# Side-chain replacements in an antibody Fv directed at HigA

The target was the bacterial killer suppression protein HigA: MYIGYKNSKLKKICKDLKSATKVLPQNIKSDRLFVRMRDLAGFDTMADIPADPPFRLHRWLGKRQSQWTIDIQGLYRIHFVPTGEFDSDENGNPILATVSEIIIVDIGDFHDW

The starting binder was an antibody Fv: VH: QVQLVQSGAEVKKPGSSVKVSCKASGGNVSDFILSWVRQAPGQGLEWMGWIYPEYDITNYAQKFQGRVIITADESSNTAYMELNSLKSEDTAVYYCAKRVRPVRLPSGEIKGYNRYIWGQGTMVTVSS VL: DIVLTQTPLSLPVSLGDQASISCRSSQSLLGSNGNRYLHWYLQKPGQSPKLLIYKVSNRDSGVPDRFSGSGSGTDFTLKISRVEAEDLGVYFCSQIGLLYRSTFGAGTKLELK

Folding the sequences together gives this model.
């Protein structure tokens, strides 16, 4: 899968150890983030991302469109949205087997939601 | 059904800026990716960039990086494209466009495949 | 960004002729999901572009069967088996790349001799 980033700050967090260390707590290893990012890039489509641990892919209902989340460690997650060419079902949900491009929109602790 | 209505034609001098508006109706501008494309007289189409307002994401073509600013205002249901430091070669018709994604039915039939809904276009003329 | 090169830039024809338009991309358009996101549009004078062919070879709804698309990898072709007066105009190939970064070919003007 191709991975884009909402902004350059998120791109640095996902690719640079010092940047990741500033965002994640010390008890959450930044290499766990990099393993998730490598694995995410290695899937062909969103349908290949496991719904089971350690990824636990699921939808997070946003204001008008859902974000998608996977776990890093503990309460820390990666939020992303499908992009590029893909098909939807009649209810407007993405058909995950047709989604080969995503944009990372947030990283952090989302339990306060 | 979304409709896109753009602001009127403009005549600008070199070095100035233009801000073209694109008002949506029949849908919310925050709910979709809105693209900006231009066409110089007698020439092909040129993608400038897009905005995805729900997530506050923009993406610009390399040629326009640093000169183009694409924004959206949910309260007025309007997107904007601002092009700075205008040159005569920026004379073109500027379009906003909304992408329509295909819907795959349970039957396997696909409806509404990968179309754009286009605004009517805005002529911007850059002359001294 | 991906460059699309169309040939010819001008194609004079007589009504009833077969027409063939080529589009070459600077990189493969094969997506990780096996899809090829190369599309063909027709723009008539004073009109916005209208979709003809999507994903290389699929006709849009209402497009006559005299239009066909083919190709693989970097080389793509639009054919018109019998040109009619309503087919005159400018034909563009287009690709929607990673993160919706679109590019267009320069266009091929189909015109009467």
């Amino acid at each position: 899968m191709y991975i884009g980033y909402k902004n350059s700050k998120l791109k640095k967090i996902c690719k640079d150890l010092k940047s990741a260390t500033k965002v994640l707590p010390q008890n959450i290893k930044s290499d766990r983030l990099f393993v998730r990012m490598r694995d995410l890039a290695g899937f062909d489509t969103m349908a290949d991302i496991p719904a089971d641990p350690p990824f636990r892919l699921h939808r997070w209902l946003g204001k008008r469109q859902s974000q998608w989340t996977i776990d890093i460690q503990g309460l820390y997650r990666i939020h992303f949205v499908p992009t590029g060419e893909f098909d939807s079902d009649e209810n407007g949900n993405p058909i995950l087997a047709t989604v080969s491009e995503i944009i990372i929109v947030d990283i952090g602790d989302f339990h306060d939601w | 059904q979304v409709q896109l209505v753009q602001s009127g034609a403009e005549v600008k001098k070199p070095g100035s800026s233009v801000k073209v508006s694109c008002k949506a109706s029949g849908g919310n501008v925050s709910d979709f990716i809105l693209s900006w494309v231009r066409q110089a007289p007698g020439q092909g189409l040129e993608w400038m960039g897009w905005i995805y307002p729900e997530y506050d994401i923009t993406n610009y073509a390399q040629k326009f990086q640093g000169r183009v600013i694409i924004t959206a205002d949910e309260s007025s249901n309007t997107a904007y494209m601002e092009l700075n430091s205008l040159k005569s070669e920026d004379t073109a018709v500027y379009y906003c466009a909304k992408r329509v994604r295909p819907v795959r039915l349970p039957s396997g039939e696909i409806k509404g495949y990968n179309r754009y809904i286009w605004g009517q276009g805005t002529m911007v003329t850059v002359s001294s | 960004d991906i460059v699309l090169t169309q040939t010819p830039l001008s194609l004079p024809v007589s009504l009833g002729d077969q027409a063939s338009i080529s589009c070459r991309s600077s990189q493969s358009l094969l997506g990780s999901n096996g899809n090829r996101y190369l599309h063909w549009y027709l723009q008539k004078p004073g009109q916005s572009p209208k979709l003809l062919i999507y994903k290389v070879s699929n006709r849009d709804s209402g497009v006559p069967d005299r239009f066909s698309g083919s190709g693989s990898g970097t080389d793509f072709t639009l054919k018109i088996s019998r040109v009619e007066a309503e087919d005159l105009g400018v034909y563009f190939c287009s690709q929607i790349g990673l993160l919706y970064r679109s590019t267009f070919g320069a266009g091929t003007k189909l015109e009467l001799k």

Residues were numbered sequentially along each chain, not by an antibody scheme. All structures and binding effects were computed rather than measured, and may be mistaken.

The site included an acidic target loop, Gly84 to Glu90, engaged mainly by CDR-H3. Target Lys6, Arg64 and Gln65 met other heavy-chain residues, while target Tyr2 and Glu101, both in strands, met CDR-L3. Each candidate was compared with the parent, the best design at that point.

## Heavy-chain Arg104Val and light-chain Leu99Ile

These replacements gave a large predicted loss, and no reliable complex emerged. In the parent, Arg104 formed a salt bridge with target Asp87, and Leu99 lay against target Tyr2, Gly4 and Ile103. Isoleucine branches nearer the backbone and may have fitted that surface poorly, although neither replacement was isolated.

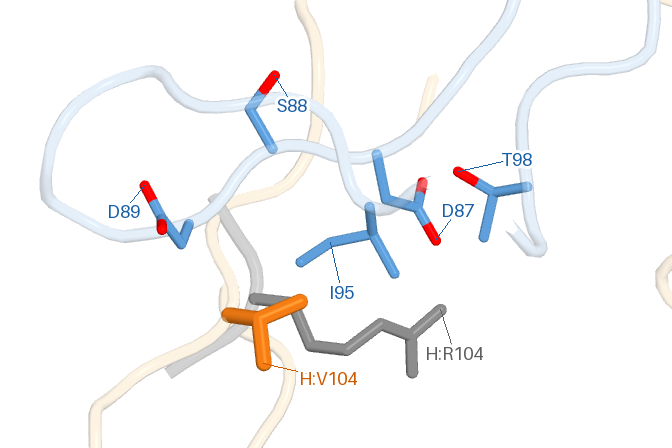
Heavy-chain Arg104Val near target Asp87, Ser88 and Ile95, with the old side chain gray, the new orange and the target blue. These views use one predicted model apiece and draw its polar contacts as dashes; the discussion ignores those that don't recur across predictions.

## Heavy-chain Arg104Ile and light-chain Tyr37Arg

This pair was expected to hurt binding. It removed both the arginine facing target Asp87 and a CDR-L1 tyrosine that hydrogen-bonded to the backbone of target Glu85. The candidate could not be placed confidently, leaving the cause unresolved.

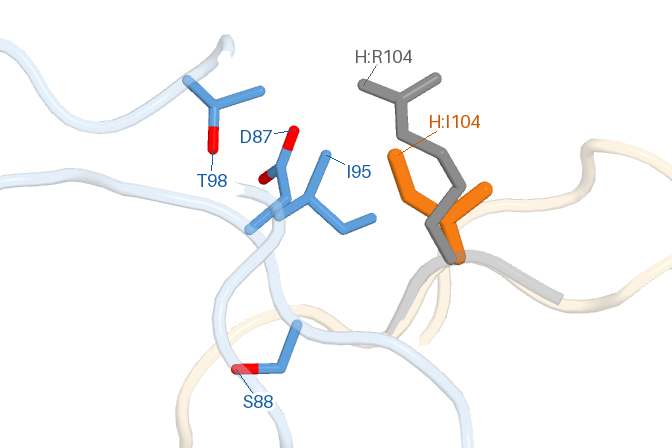
Heavy-chain Arg104Ile beside target Asp87, Ser88 and Ile95.

## Heavy-chain Arg104Val and Glu109Lys

Predicted binding was essentially unchanged by these CDR-H3 replacements. Val104 kept the backbone hydrogen bond to target Ser88 and touched target Asp87 and Ile95, while light-chain Lys55 took over the salt bridge. Position 109 made no lasting contact with either side chain. Valine thus appeared tolerable, implicating light-chain Leu99Ile in the earlier large loss.

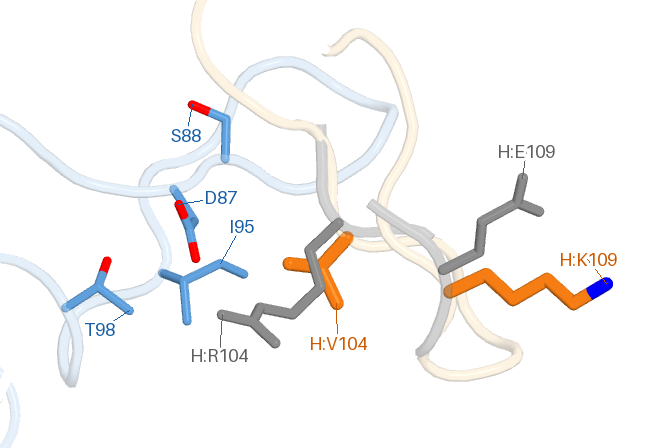
Heavy-chain Arg104Val and Glu109Lys, with target Asp87, Ser88 and Ile95.

## Heavy-chain Tyr55Ile and Val103His

A predicted loss followed, without a dependable structure. In CDR-H2, Tyr55 had hydrogen-bonded to the backbone of target Gln65 and covered target Gln67, Val81 and Val105. Isoleucine lacks its reach and hydroxyl, but replacing Val103, which rested on target Glu90, could also have been responsible.

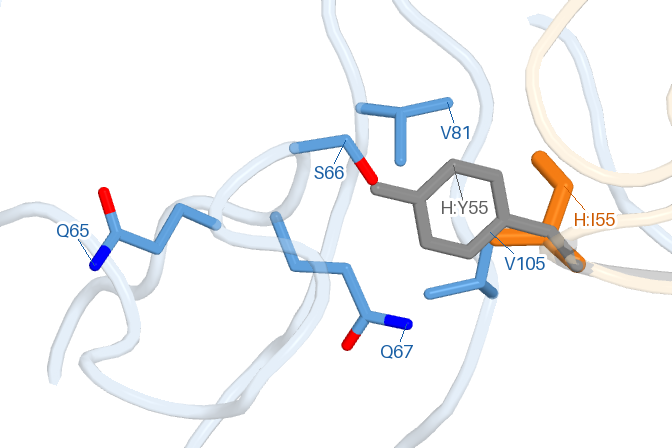
Heavy-chain Tyr55Ile among target Gln65, Gln67, Val81 and Val105.

## Heavy-chain Asn28Asp and Ile57Val

Together these were expected to hurt. Asn28 in CDR-H1 had only grazed target Arg64, whereas Ile57 in CDR-H2 leaned on target Lys6 and Ile103. The shorter valine may have loosened that packing, but the complex was too uncertain to tell.

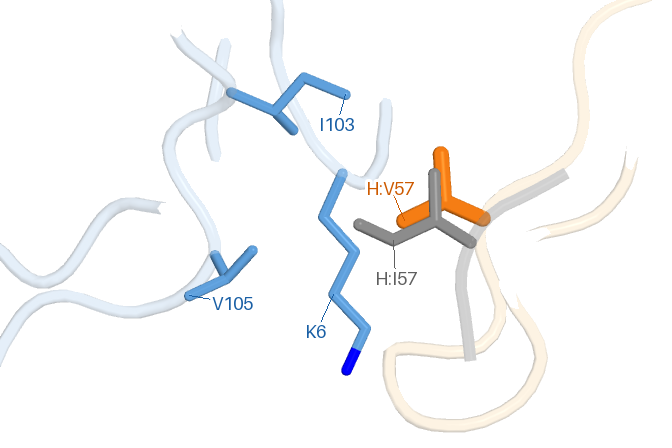
Heavy-chain Ile57Val beside target Lys6, Ile103 and Val105.

## Heavy-chain Tyr52Arg and Tyr55Trp

Replacing both CDR-H2 tyrosines produced a predicted loss, so the starting design remained the parent. Both had hydrogen-bonded to target Gln65. Added bulk, or positive charge near target Arg64, might have interfered, though no trustworthy structure was available.

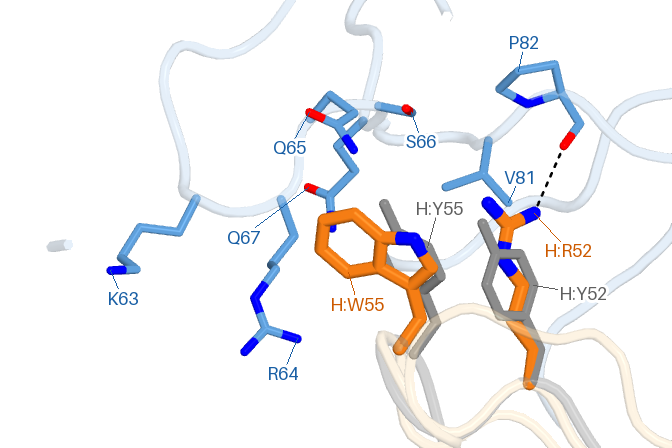
Heavy-chain Tyr52Arg and Tyr55Trp near target Arg64, Gln65 and Gln67.

## Light-chain Leu98His

This single CDR-L3 replacement brought a predicted gain and was carried forward. Histidine preserved leucine's packing against target Tyr2 and Glu101 and added a hydrogen bond to the glutamate. Giving that acidic residue a polar partner probably outweighed the CDR-L1 contacts lost with target Asp44 and Ser100.

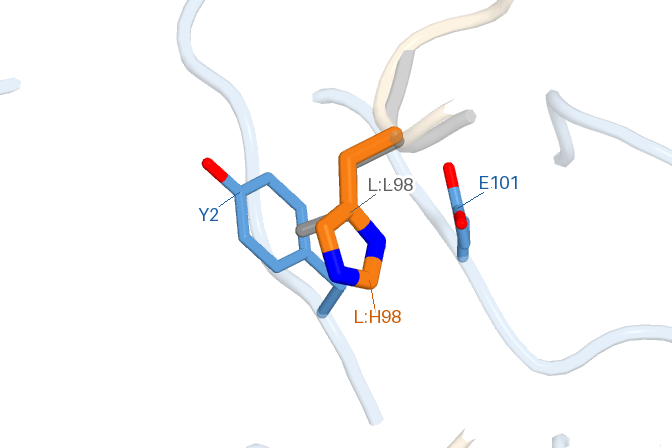
Light-chain Leu98His with target Tyr2 and Glu101.

## Heavy-chain Tyr52Gln and Arg101Gln

The two glutamines were expected to help, and both entered the parent. Gln52 hydrogen-bonded to target Gln65, which the tyrosine by then only brushed. In CDR-H3, Gln101 stayed against target Phe86 and bonded to its backbone, where arginine had bonded to that of target Gly84.

Heavy-chain Trp50, Glu54 and Tyr113 also gained contacts, while heavy-chain Arg99 lost its salt bridge to target Glu85. Flexible, neutral amides may have suited these polar groups, but neither could be credited alone.

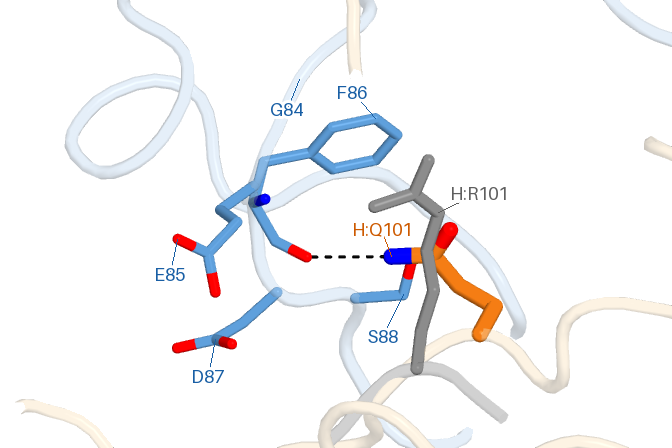
Heavy-chain Arg101Gln along target Gly84 to Ser88.

## Heavy-chain Pro106Leu and light-chain Gly97Ala

This candidate showed a predicted loss. Leu106 exchanged proline's packing against target Glu90 for a backbone hydrogen bond, and Ala97, like glycine, scarcely reached target Glu101. Despite new contacts elsewhere, heavy-chain Asp31 and Glu54 lost their bonds to target Arg64 and Gln65, suggesting a shift in the fit.

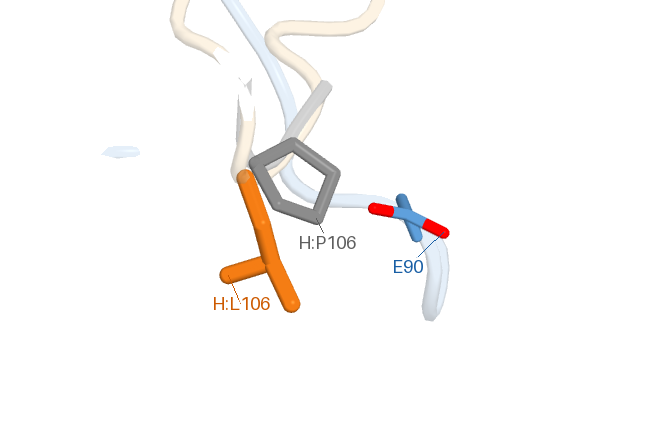
Heavy-chain Pro106Leu beside target Glu90.

## Heavy-chain Phe32Gly and Pro106Arg

The prediction for this pair was neutral. Position 32 in CDR-H1 had no stable contact before or after, and Arg106 bonded to target Glu90 through its backbone, forming no salt bridge. The same bonds to target Arg64 and Gln65 disappeared, so their absence alone did not explain the preceding loss.

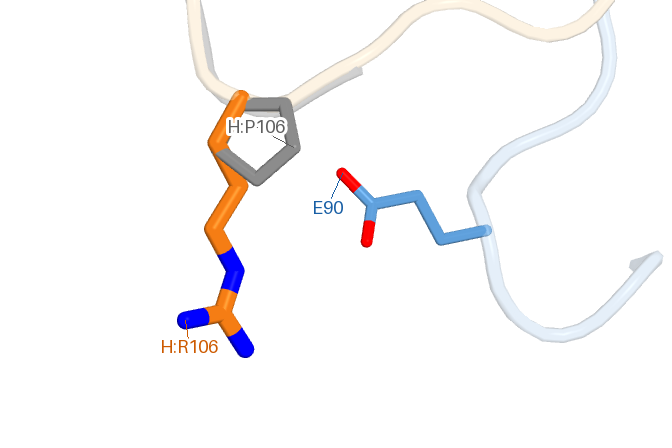
Heavy-chain Pro106Arg beside target Glu90.

## Heavy-chain Tyr55Thr and Pro102Val

These replacements were expected to hurt binding. Thr55 retained the backbone bond to target Lys6 but gave up target Gln65, Gln67 and Val81. Val102 kept its backbone bond to target Ser88 and added contact with target Asp87, making the short threonine the likelier cause.

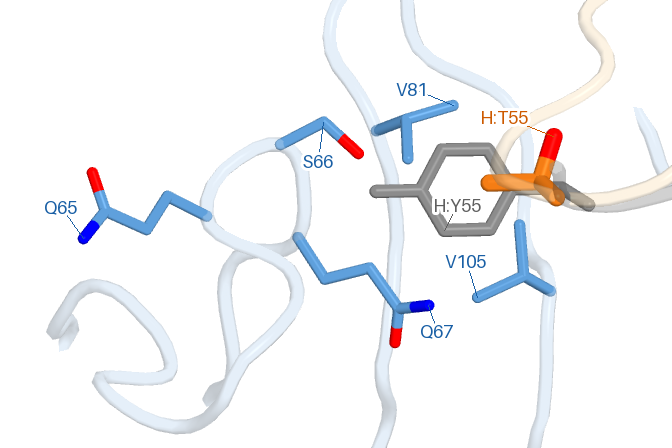
Heavy-chain Tyr55Thr near target Gln65, Gln67 and Val81.

## Light-chain Gly31Arg and Tyr100Leu

A predicted gain made this candidate the new parent. Where glycine had made no steady contact, Arg31 reached from CDR-L1 to form a salt bridge with target Glu101. Leu100 in CDR-L3 lay on target Gly84 as tyrosine had. At target Glu85, the heavy-chain Arg99 salt bridge returned and the heavy-chain Tyr113 hydrogen bond lapsed. Better charge pairing was a plausible reason, although the replacements were never separated.

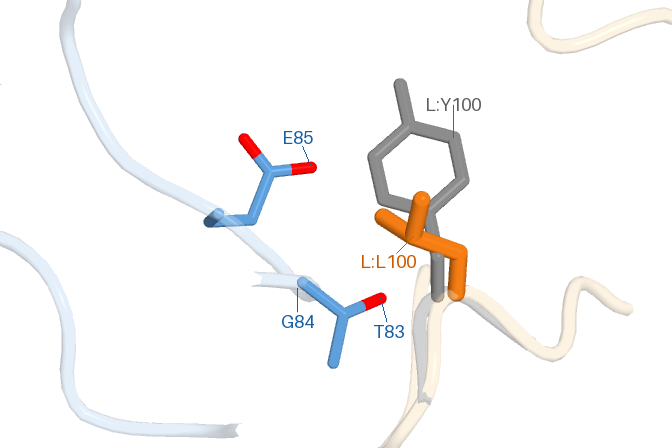
Light-chain Tyr100Leu with target Thr83, Gly84 and Glu85.

## Heavy-chain Tyr55Asn and Pro102Ser

This polar pair left predicted binding about level. Asn55 lost the ring's packing but hydrogen-bonded to target Ser66 and Gln67, while Ser102 added bonds to target Phe86 and Asp87. These may have offset both the missing ring and the CDR-H1 contacts lost at target Arg64 and Gln65.

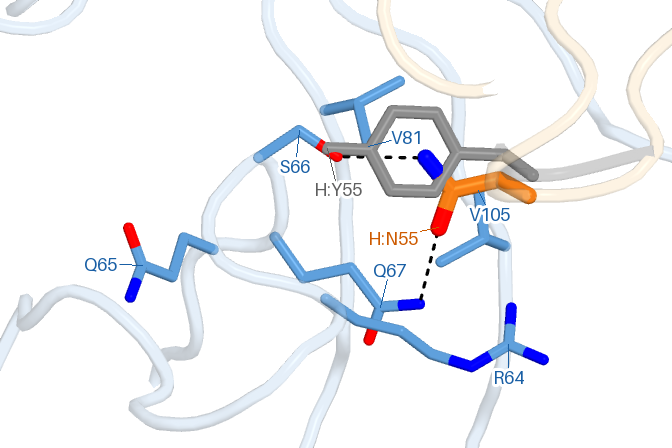
Heavy-chain Tyr55Asn near target Gln65, Ser66 and Gln67.

## Heavy-chain Tyr55Trp and light-chain Tyr37Arg

Neither gain nor loss was predicted. Trp55 traded tyrosine's side-chain hydrogen bonds for broader packing that reached target Trp60, and Arg37 added a salt bridge to target Glu85. Each had appeared in an earlier predicted loss, which may therefore have depended on the accompanying replacement or the parent.

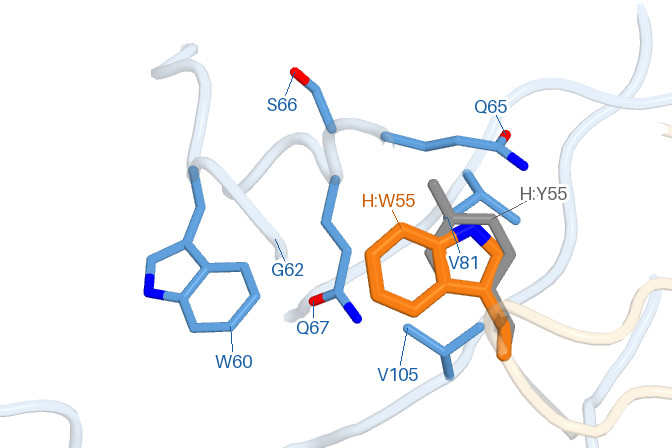
Heavy-chain Tyr55Trp among target Trp60, Gln65, Gln67 and Val81.

## Heavy-chain Arg104Lys

Lysine made no appreciable predicted difference. The salt bridge to target Asp87 disappeared, while the backbone bond to target Ser88 and packing against target Ile95 persisted. As with valine, arginine's salt bridge appeared dispensable.

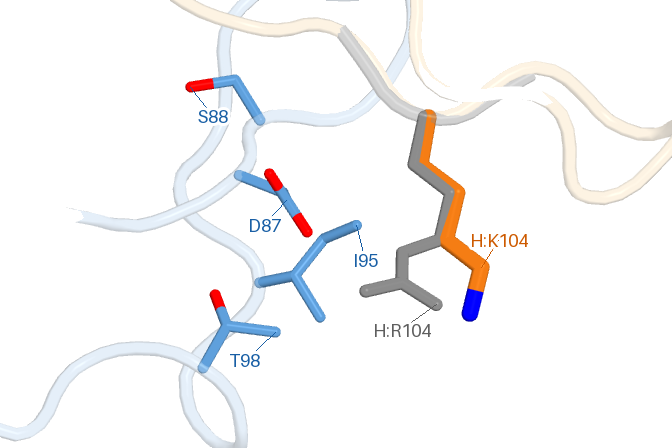
Heavy-chain Arg104Lys beside target Asp87, Ser88 and Ile95.

## Heavy-chain Ile110Leu

This CDR-H3 replacement was expected neither to help nor to hurt, and the parent was retained. Leucine settled against target Asp87, which isoleucine had hardly reached, but nonpolar contact with a charged residue probably offered little.

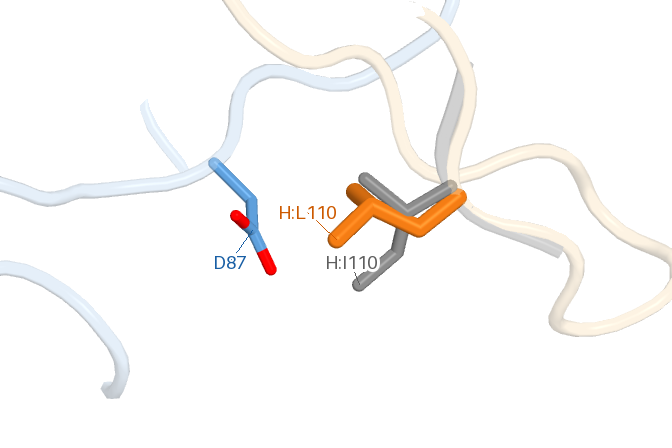
Heavy-chain Ile110Leu beside target Asp87.

## The resulting design and the preferences of HigA

The best design combined heavy-chain Tyr52Gln and Arg101Gln with light-chain Gly31Arg, Leu98His and Tyr100Leu. It showed a large predicted gain over the start and a confidently modelled interface.

Its sequence was: VH: QVQLVQSGAEVKKPGSSVKVSCKASGGNVSDFILSWVRQAPGQGLEWMGWIQPEYDITNYAQKFQGRVIITADESSNTAYMELNSLKSEDTAVYYCAKRVQPVRLPSGEIKGYNRYIWGQGTMVTVSS VL: DIVLTQTPLSLPVSLGDQASISCRSSQSLLRSNGNRYLHWYLQKPGQSPKLLIYKVSNRDSGVPDRFSGSGSGTDFTLKISRVEAEDLGVYFCSQIGHLLRSTFGAGTKLELK

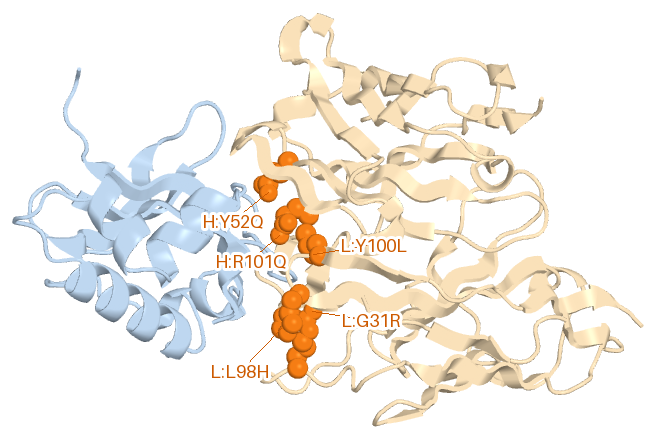
The final complex, with HigA pale blue, the Fv pale orange and replaced side chains as orange spheres.

The predictions favored polar partners for target Glu101: histidine at light-chain 98, the only gain isolated, and arginine at light-chain 31, introduced with leucine at 100. They also favored glutamines at heavy-chain 52 and 101 as a pair, although the Gln52 bond did not persist in the final model.

Along the acidic loop, heavy-chain 102 and 104 held target Ser88 through their backbones and accepted some side-chain variation, while heavy-chain Arg99 paired with target Glu85. Acidic heavy-chain Asp31 and Glu74 complemented target Arg64. Heavy-chain 55 appeared to need an aromatic ring or a hydrogen-bonding amide.

The predictions argued against the β-branched isoleucine and threonine at heavy-chain 55, valine at heavy-chain 57 and especially isoleucine at light-chain 99, though each caution rested on paired replacements.